# Substitutions in a minibinder against a nitroreductase

The target is a nitroreductase from the Terrabacteria group.

Target sequence: MLYGAEHVKAYEDSDGETGYDWGDQGAKILILTTVGRKSGEQRKNPLIFREVEGGYAIVSSNGGAPSHPAWHHNLLADPNVKVQIKGDRFAARARVATAEERAKIWPQMVEVWPDYDTYTTRTDREIPIVILERA

Starting binder: NKYLELLEDLYADMDDQEEISEETLFQAYEAMRKLGAKDPEEYLVNYALMNKSKKEKKRVKKLMKRVKARYEKEARQ

Folding the sequences together gives this model.
Amino acid sequence: MLYGAEHVKAYEDSDGETGYDWGDQGAKILILTTVGRKSGEQRKNPLIFREVEGGYAIVSSNGGAPSHPAWHHNLLADPNVKVQIKGDRFAARARVATAEERAKIWPQMVEVWPDYDTYTTRTDREIPIVILERA
Amino acid sequence: NKYLELLEDLYADMDDQEEISEETLFQAYEAMRKLGAKDPEEYLVNYALMNKSKKEKKRVKKLMKRVKARYEKEARQ
């Protein structure tokens, strides 16, 4: 499977023809671009997503590490982000899902990536869901 | 918790560094150990640095050996 910078490049170069489908459980990938909260430079991450009411859901899992991923903190500092889904590139506004939204969406994310439940066993932090809304 | 705040800052530093410094990596490793993670390499290489190139991730894996050894030596003191 593709990972990291190589995944982003392949995805961008092919409008998702390479890299959109992920794993064997139906996971789909978007490319999230955030502004680095220290550097101010663009940072890109290939993330599993699902379409939900009002936008696109992603999970700040960091594999169950004690801290949220860097891109989560970036979008808290500047919620104006860019998203690419296949050939569709658009501006979005990021927000953290409410507790009610999280409860509804979490099972949908586990459906395509069951390891999200495993990650919750590794940490005391509640792993957030972020909603990306088209700007 | 001061270790969580430190780790958040170190994640930002690592995300911004083209070539991860040994000191930043050591501080992140140490912070994770203080937070109770028994194998920080898993979290650092496979998740925190997931968006880095294969070359950089390979370099960091080699560097991790020195980081672990340094941590164990300092923990004994």

None of these binders was made or assayed; all structures and effects on binding are predictions.

## Helix 4 and the middle of helix 1

The first trial, Lys54→Thr in binder helix 4, lowered predicted affinity. The lysine had rested against target Glu6 and shared a hydrogen bond with it involving the backbone. The variant could not be placed reliably, so the cause was unclear. The starting binder remained the template, the best design so far.

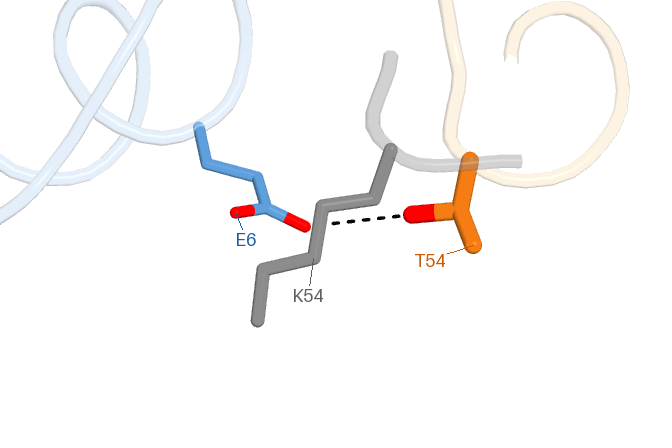
Lys54→Thr beside target Glu6, with the old side chain in gray, the new one in orange and target residues in blue. Dashes in these pictures mark polar contacts in a single prediction; only those that persist from model to model count as bonds in the text.

With Asp15→Glu in helix 1, predicted affinity increased. Glutamate kept the contacts with target Arg43 and Ala70 but exchanged a salt bridge to Arg43 for a hydrogen bond to target Asn74. Its extra reach probably suited this site, even though binder Asp16 lost part of its hold on target Ser39. This variant became the template.

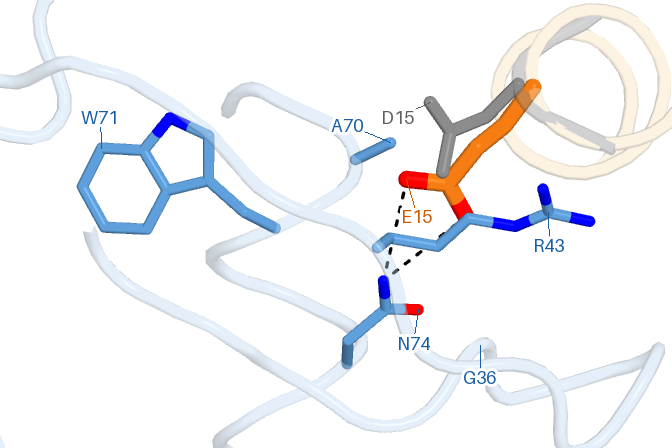
Asp15→Glu among target Arg43, Ala70, Trp71 and Asn74.

Asp13→Gly/Glu15→Gln was expected to hurt greatly and was dropped. No dependable pose emerged. The pair removed Asp13's salt bridge to target Lys38, neutralized Glu15 beside target Arg43 and put a flexible glycine into a helix. Any of these could have contributed.

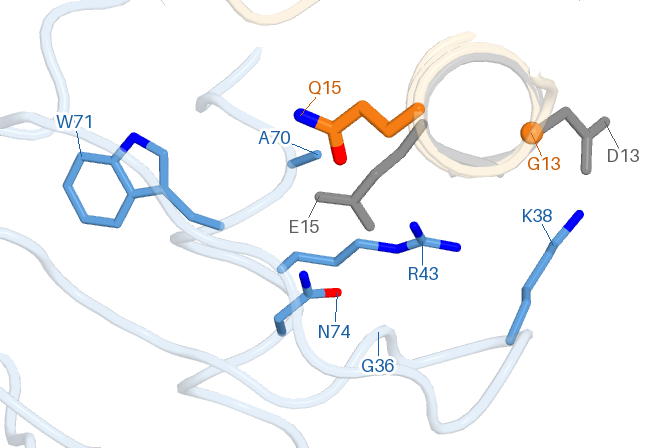
Asp13→Gly/Glu15→Gln laid onto the template's pose, near target Lys38, Arg43 and Asn74.

Predicted affinity was higher after Tyr11→Met, also in helix 1. Tyrosine had hydrogen-bonded to target Asn62, whereas methionine only grazed target Asn62, Ser67, His68 and Ala70. Binder Asn51 also lost hydrogen bonds to target Asn45 and the Lys44 backbone. The contacts did not explain the gain, but Met11 was carried forward.

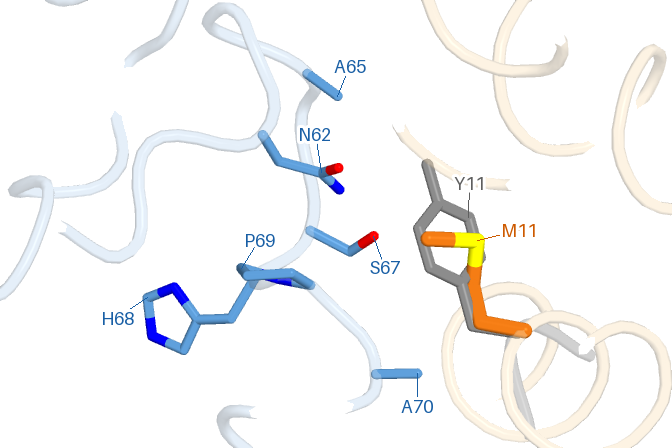
Tyr11→Met beside target Asn62, Ser67, His68 and Ala70.

## Around target Pro66 and Ser67

Ala37→His, in a binder loop, brought a large decrease in predicted affinity and was rejected. Both side chains lay against target Pro66. Farther away, binder Glu42 lost its salt bridge to target Arg122, and binder Tyr47 its hydrogen bond to target Tyr119. The loop may have had little room for anything bulkier than alanine.

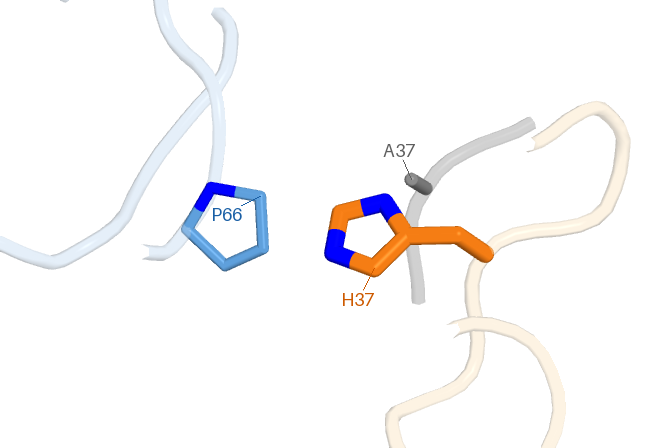
Ala37→His next to target Pro66.

The trial of Leu4→Trp/Ala37→Val gave much lower predicted affinity and left the template unchanged. Leu4, in helix 1, had touched target Ser67, and Ala37 had touched target Pro66. With both enlarged, the binder's position became uncertain. Crowding against this target loop was plausible, though neither substitution could be blamed individually.

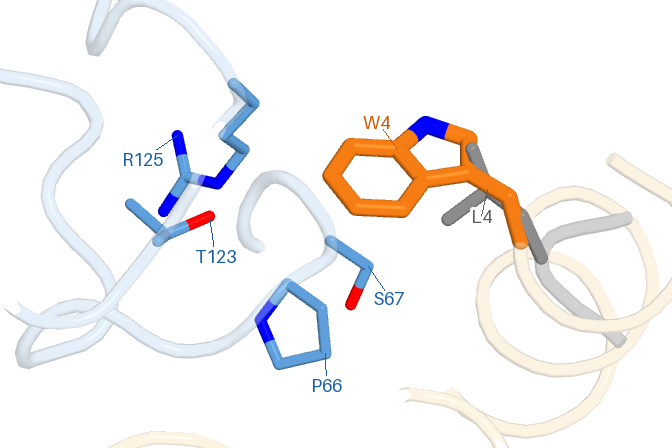
Leu4→Trp near target Pro66, Ser67, Thr123 and Arg125.

Leu7→Thr was expected to hurt binding and was not kept. Leucine had sat against target Ser67, which threonine hardly reached. This position in helix 1 seemed to need a longer nonpolar side chain to span the gap.

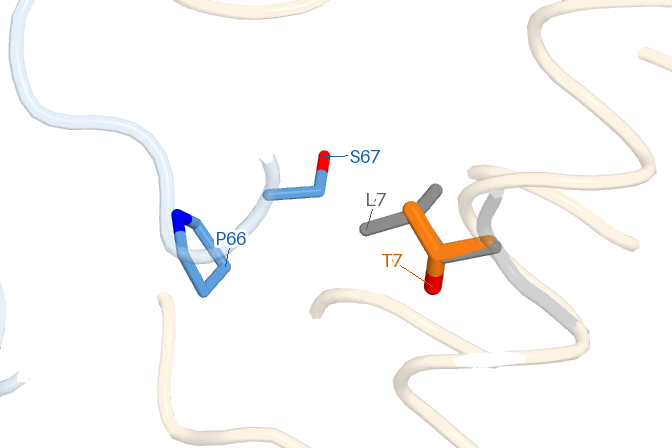
Leu7→Thr facing target Pro66 and Ser67.

## Helices 3 and 4, and positions 9 and 11

For Glu42→Ile/Lys54→Ile, predicted affinity was far higher, and the variant became the template. In helix 3, Ile42 gave up the salt bridge to target Arg122 and found no lasting partner. Ile54 moved from target Glu6 to target Tyr3, joined there by binder Leu49 and Met50, while binder Leu7 gained target Pro66. Binder Tyr47 let go of target Asn62, Gly63 and Tyr119. Burying the ring of target Tyr3 among nonpolar side chains was a likely benefit, but neither substitution was tried alone.

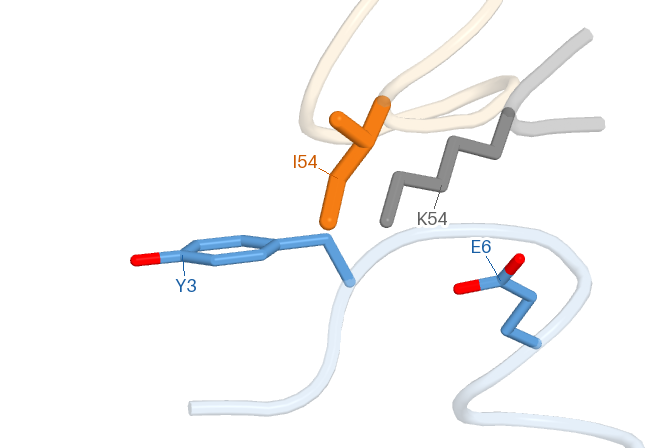
Lys54→Ile beside target Tyr3 and Glu6.

Reverting with Met11→Tyr sharply decreased predicted affinity, so methionine stayed. Tyrosine recovered its hydrogen bond to target Asn62 and leaned on target Ser67 and His68, and binder Tyr47 returned to target Asn62 and Gly63. However, binder Leu49 and Met50 left target Tyr3, and binder Leu7 left target Pro66. In this background, the local gains apparently came at the expense of more useful contacts.

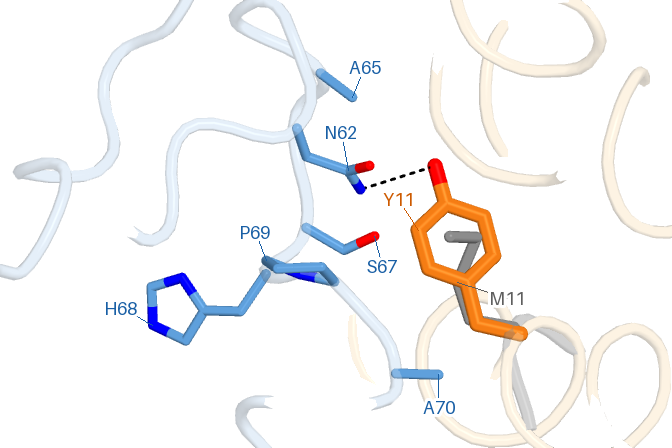
Met11→Tyr among target Asn62, Ser67, His68 and Ala70.

Asp9→Asn in helix 1 was expected to hurt substantially and was discarded. The salt bridge to target Lys38 gave way to a hydrogen bond involving the backbone. Binder Tyr47 again regained its earlier partners, while binder Leu7 and Met32 lost target Pro66 and Leu49 lost target Tyr3. Since asparagine is nearly the same size as aspartate, the missing charge was the likeliest cause.

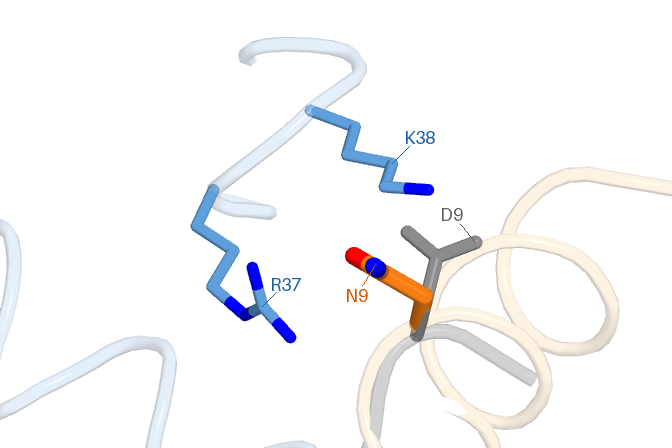
Asp9→Asn near target Arg37 and Lys38.

Predicted affinity was also much lower with Met50→Ala in helix 3, which was set aside. Methionine had lain against target Tyr3 and Trp22, whereas alanine only brushed target Gly4 and Ala5. Binder Tyr47 and Ile54 picked up contacts, but binder Leu7 and Met32 lost target Pro66, and Glu15 lost target Ala70. Alanine may have been too small to keep the binder seated as before.

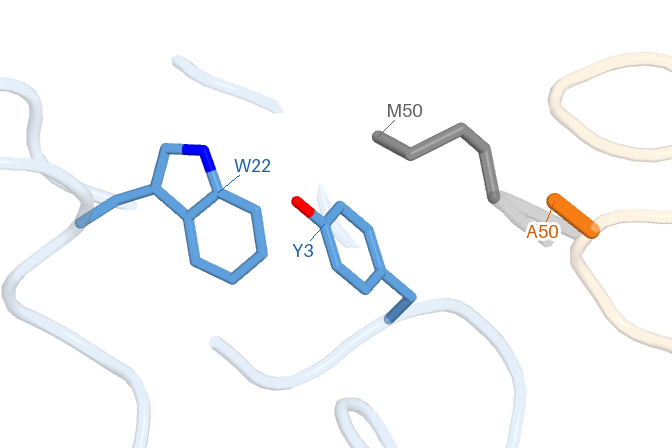
Met50→Ala beside target Tyr3 and Trp22.

## Along helix 1 and across to helix 3

Tyr3→Asp/Met11→Tyr increased predicted affinity and gave a new template. Tyr11 hydrogen-bonded to target Asn62 and nestled against it and Ser67, this time without the losses at target Tyr3 and Pro66. Met11→Tyr alone had been strongly unfavorable on the same template, so Asp3 made the difference. Yet neither residue at binder position 3, near the start of helix 1, held on to the target. The effect was presumably indirect, perhaps because a negative charge can stabilize a helix's N-terminal end.

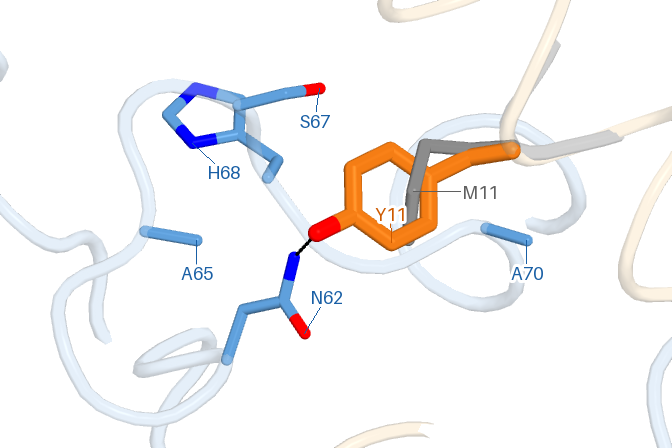
Met11→Tyr with target Asn62, Ser67, His68 and Ala70.

Ala12→Asp lowered predicted affinity and was not adopted. Aspartate kept alanine's contact with target Lys38 and added a salt bridge to target Arg37, but binder Glu8 lost its backbone-mediated hydrogen bond to that arginine. The new acid may have displaced a better interaction than it supplied.

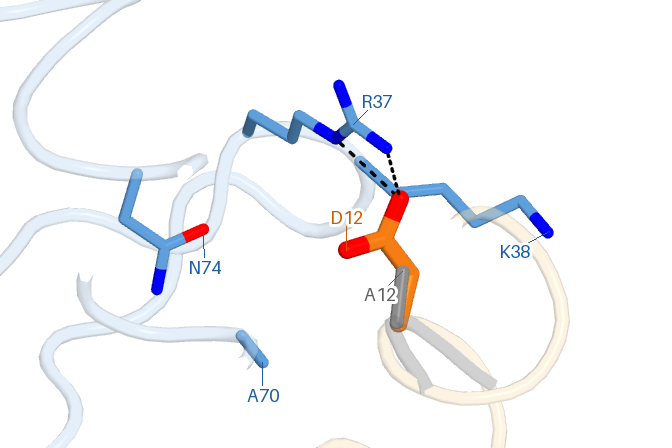
Ala12→Asp facing target Arg37 and Lys38.

After Tyr43→Leu/Met50→Asn in helix 3, predicted affinity was about the same, and the template stood. Tyr43 had covered target Gly63, Gly64, Ala65 and Arg122. Leucine reached only Ala65, while binder Ala37 gained target Pro66. Asn50 lost methionine's contacts with target Tyr3 and Trp22 but preserved the backbone-to-backbone hydrogen bond to target Gly4.

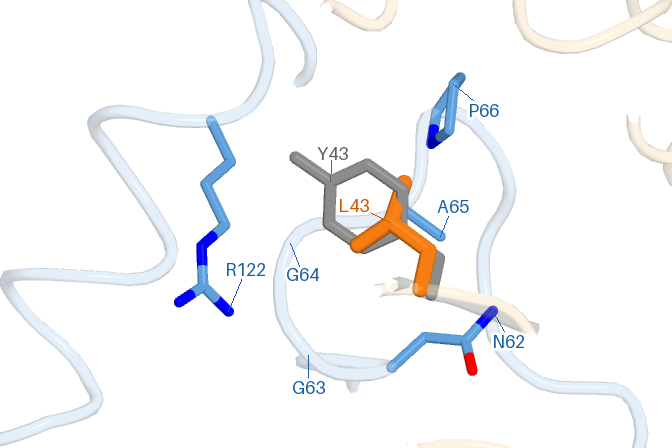
Tyr43→Leu near target Gly63, Gly64, Ala65 and Arg122.

Tyr43→Leu on its own also left predicted affinity essentially unchanged and was not retained. Leucine again touched only target Ala65, and binder Ala37 again met target Pro66, possibly in compensation. Comparing the two variants suggested that Met50→Asn cost little. Position 50 might therefore need sufficient size or a well-placed backbone more than methionine's own contacts.

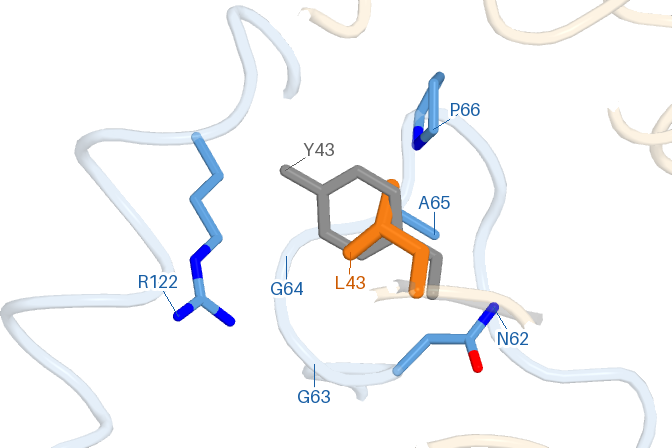
Tyr43→Leu beside target Gly63, Gly64, Ala65, Pro66 and Arg122.

Glu8→Val/Asp9→Phe produced a steep decrease in predicted affinity and was rejected. Glu8 had engaged target Arg37 and His73, and Asp9 had formed a salt bridge with target Lys38. Neither replacement kept a stable contact. The binder moved, loosening Leu7 from target Pro66, Tyr11 from target Asn62 and Glu15 from target Ala70. Nonpolar side chains probably suited this basic loop poorly, although their separate effects were unknown.

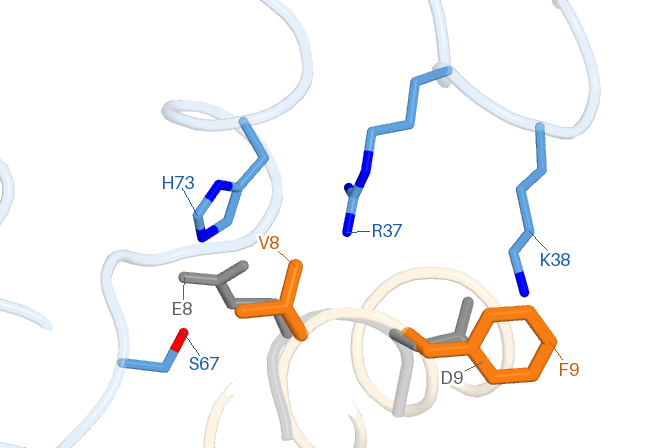
Glu8→Val/Asp9→Phe near target Arg37, Lys38 and His73.

## The resulting interface

The best design was the template obtained with Tyr3→Asp/Met11→Tyr. It differed from the start by Tyr3→Asp/Asp15→Glu/Glu42→Ile/Lys54→Ile, with position 11 back at tyrosine. Its modelled interface was well defined, and its predicted affinity was far higher than the starting binder's.

Final binder: NKDLELLEDLYADMEDQEEISEETLFQAYEAMRKLGAKDPEIYLVNYALMNKSIKEKKRVKKLMKRVKARYEKEARQ

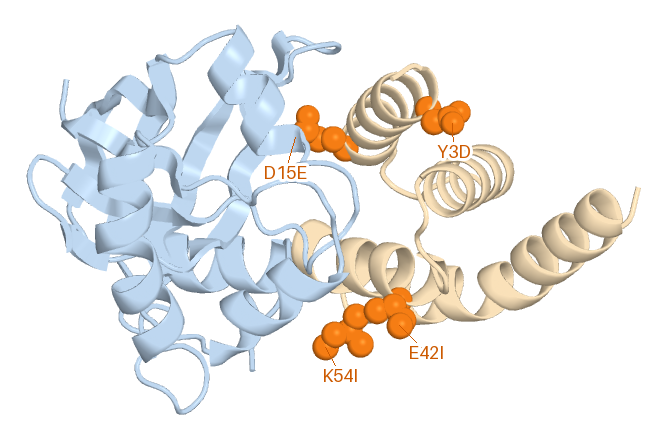
The final complex, with the target in pale blue, the binder in pale orange and side chains that differ from the start as orange spheres.

The predictions favored an acidic face on binder helix 1. Asp9 and Asp13 paired with target Lys38, Asp16 with target Arg43 and Ser39, and Glu8 with target Arg37 and His73. The evidence for charge was clearest at position 9. Position 15 did better with glutamate, long enough to reach target Asn74, while position 12 preferred alanine to another acid.

Elsewhere, the models favored nonpolar contact: binder Leu4, Leu7, Met32 and Leu35 around target Pro66 and Ser67, and binder Leu49, Met50 and Ile54 around target Tyr3. Ile54 was supported only together with Ile42, and Tyr11 outdid methionine only alongside Asp3. Position 43 tolerated leucine, and in that background position 50 tolerated asparagine.

The predictions argued against neutralizing the helix 1 acids, enlarging Ala37, shortening Leu7, or placing alanine at position 50 or threonine at 54. They also warned against gaining a hydrogen bond or salt bridge at the cost of contacts elsewhere, especially those around target Tyr3 and Pro66.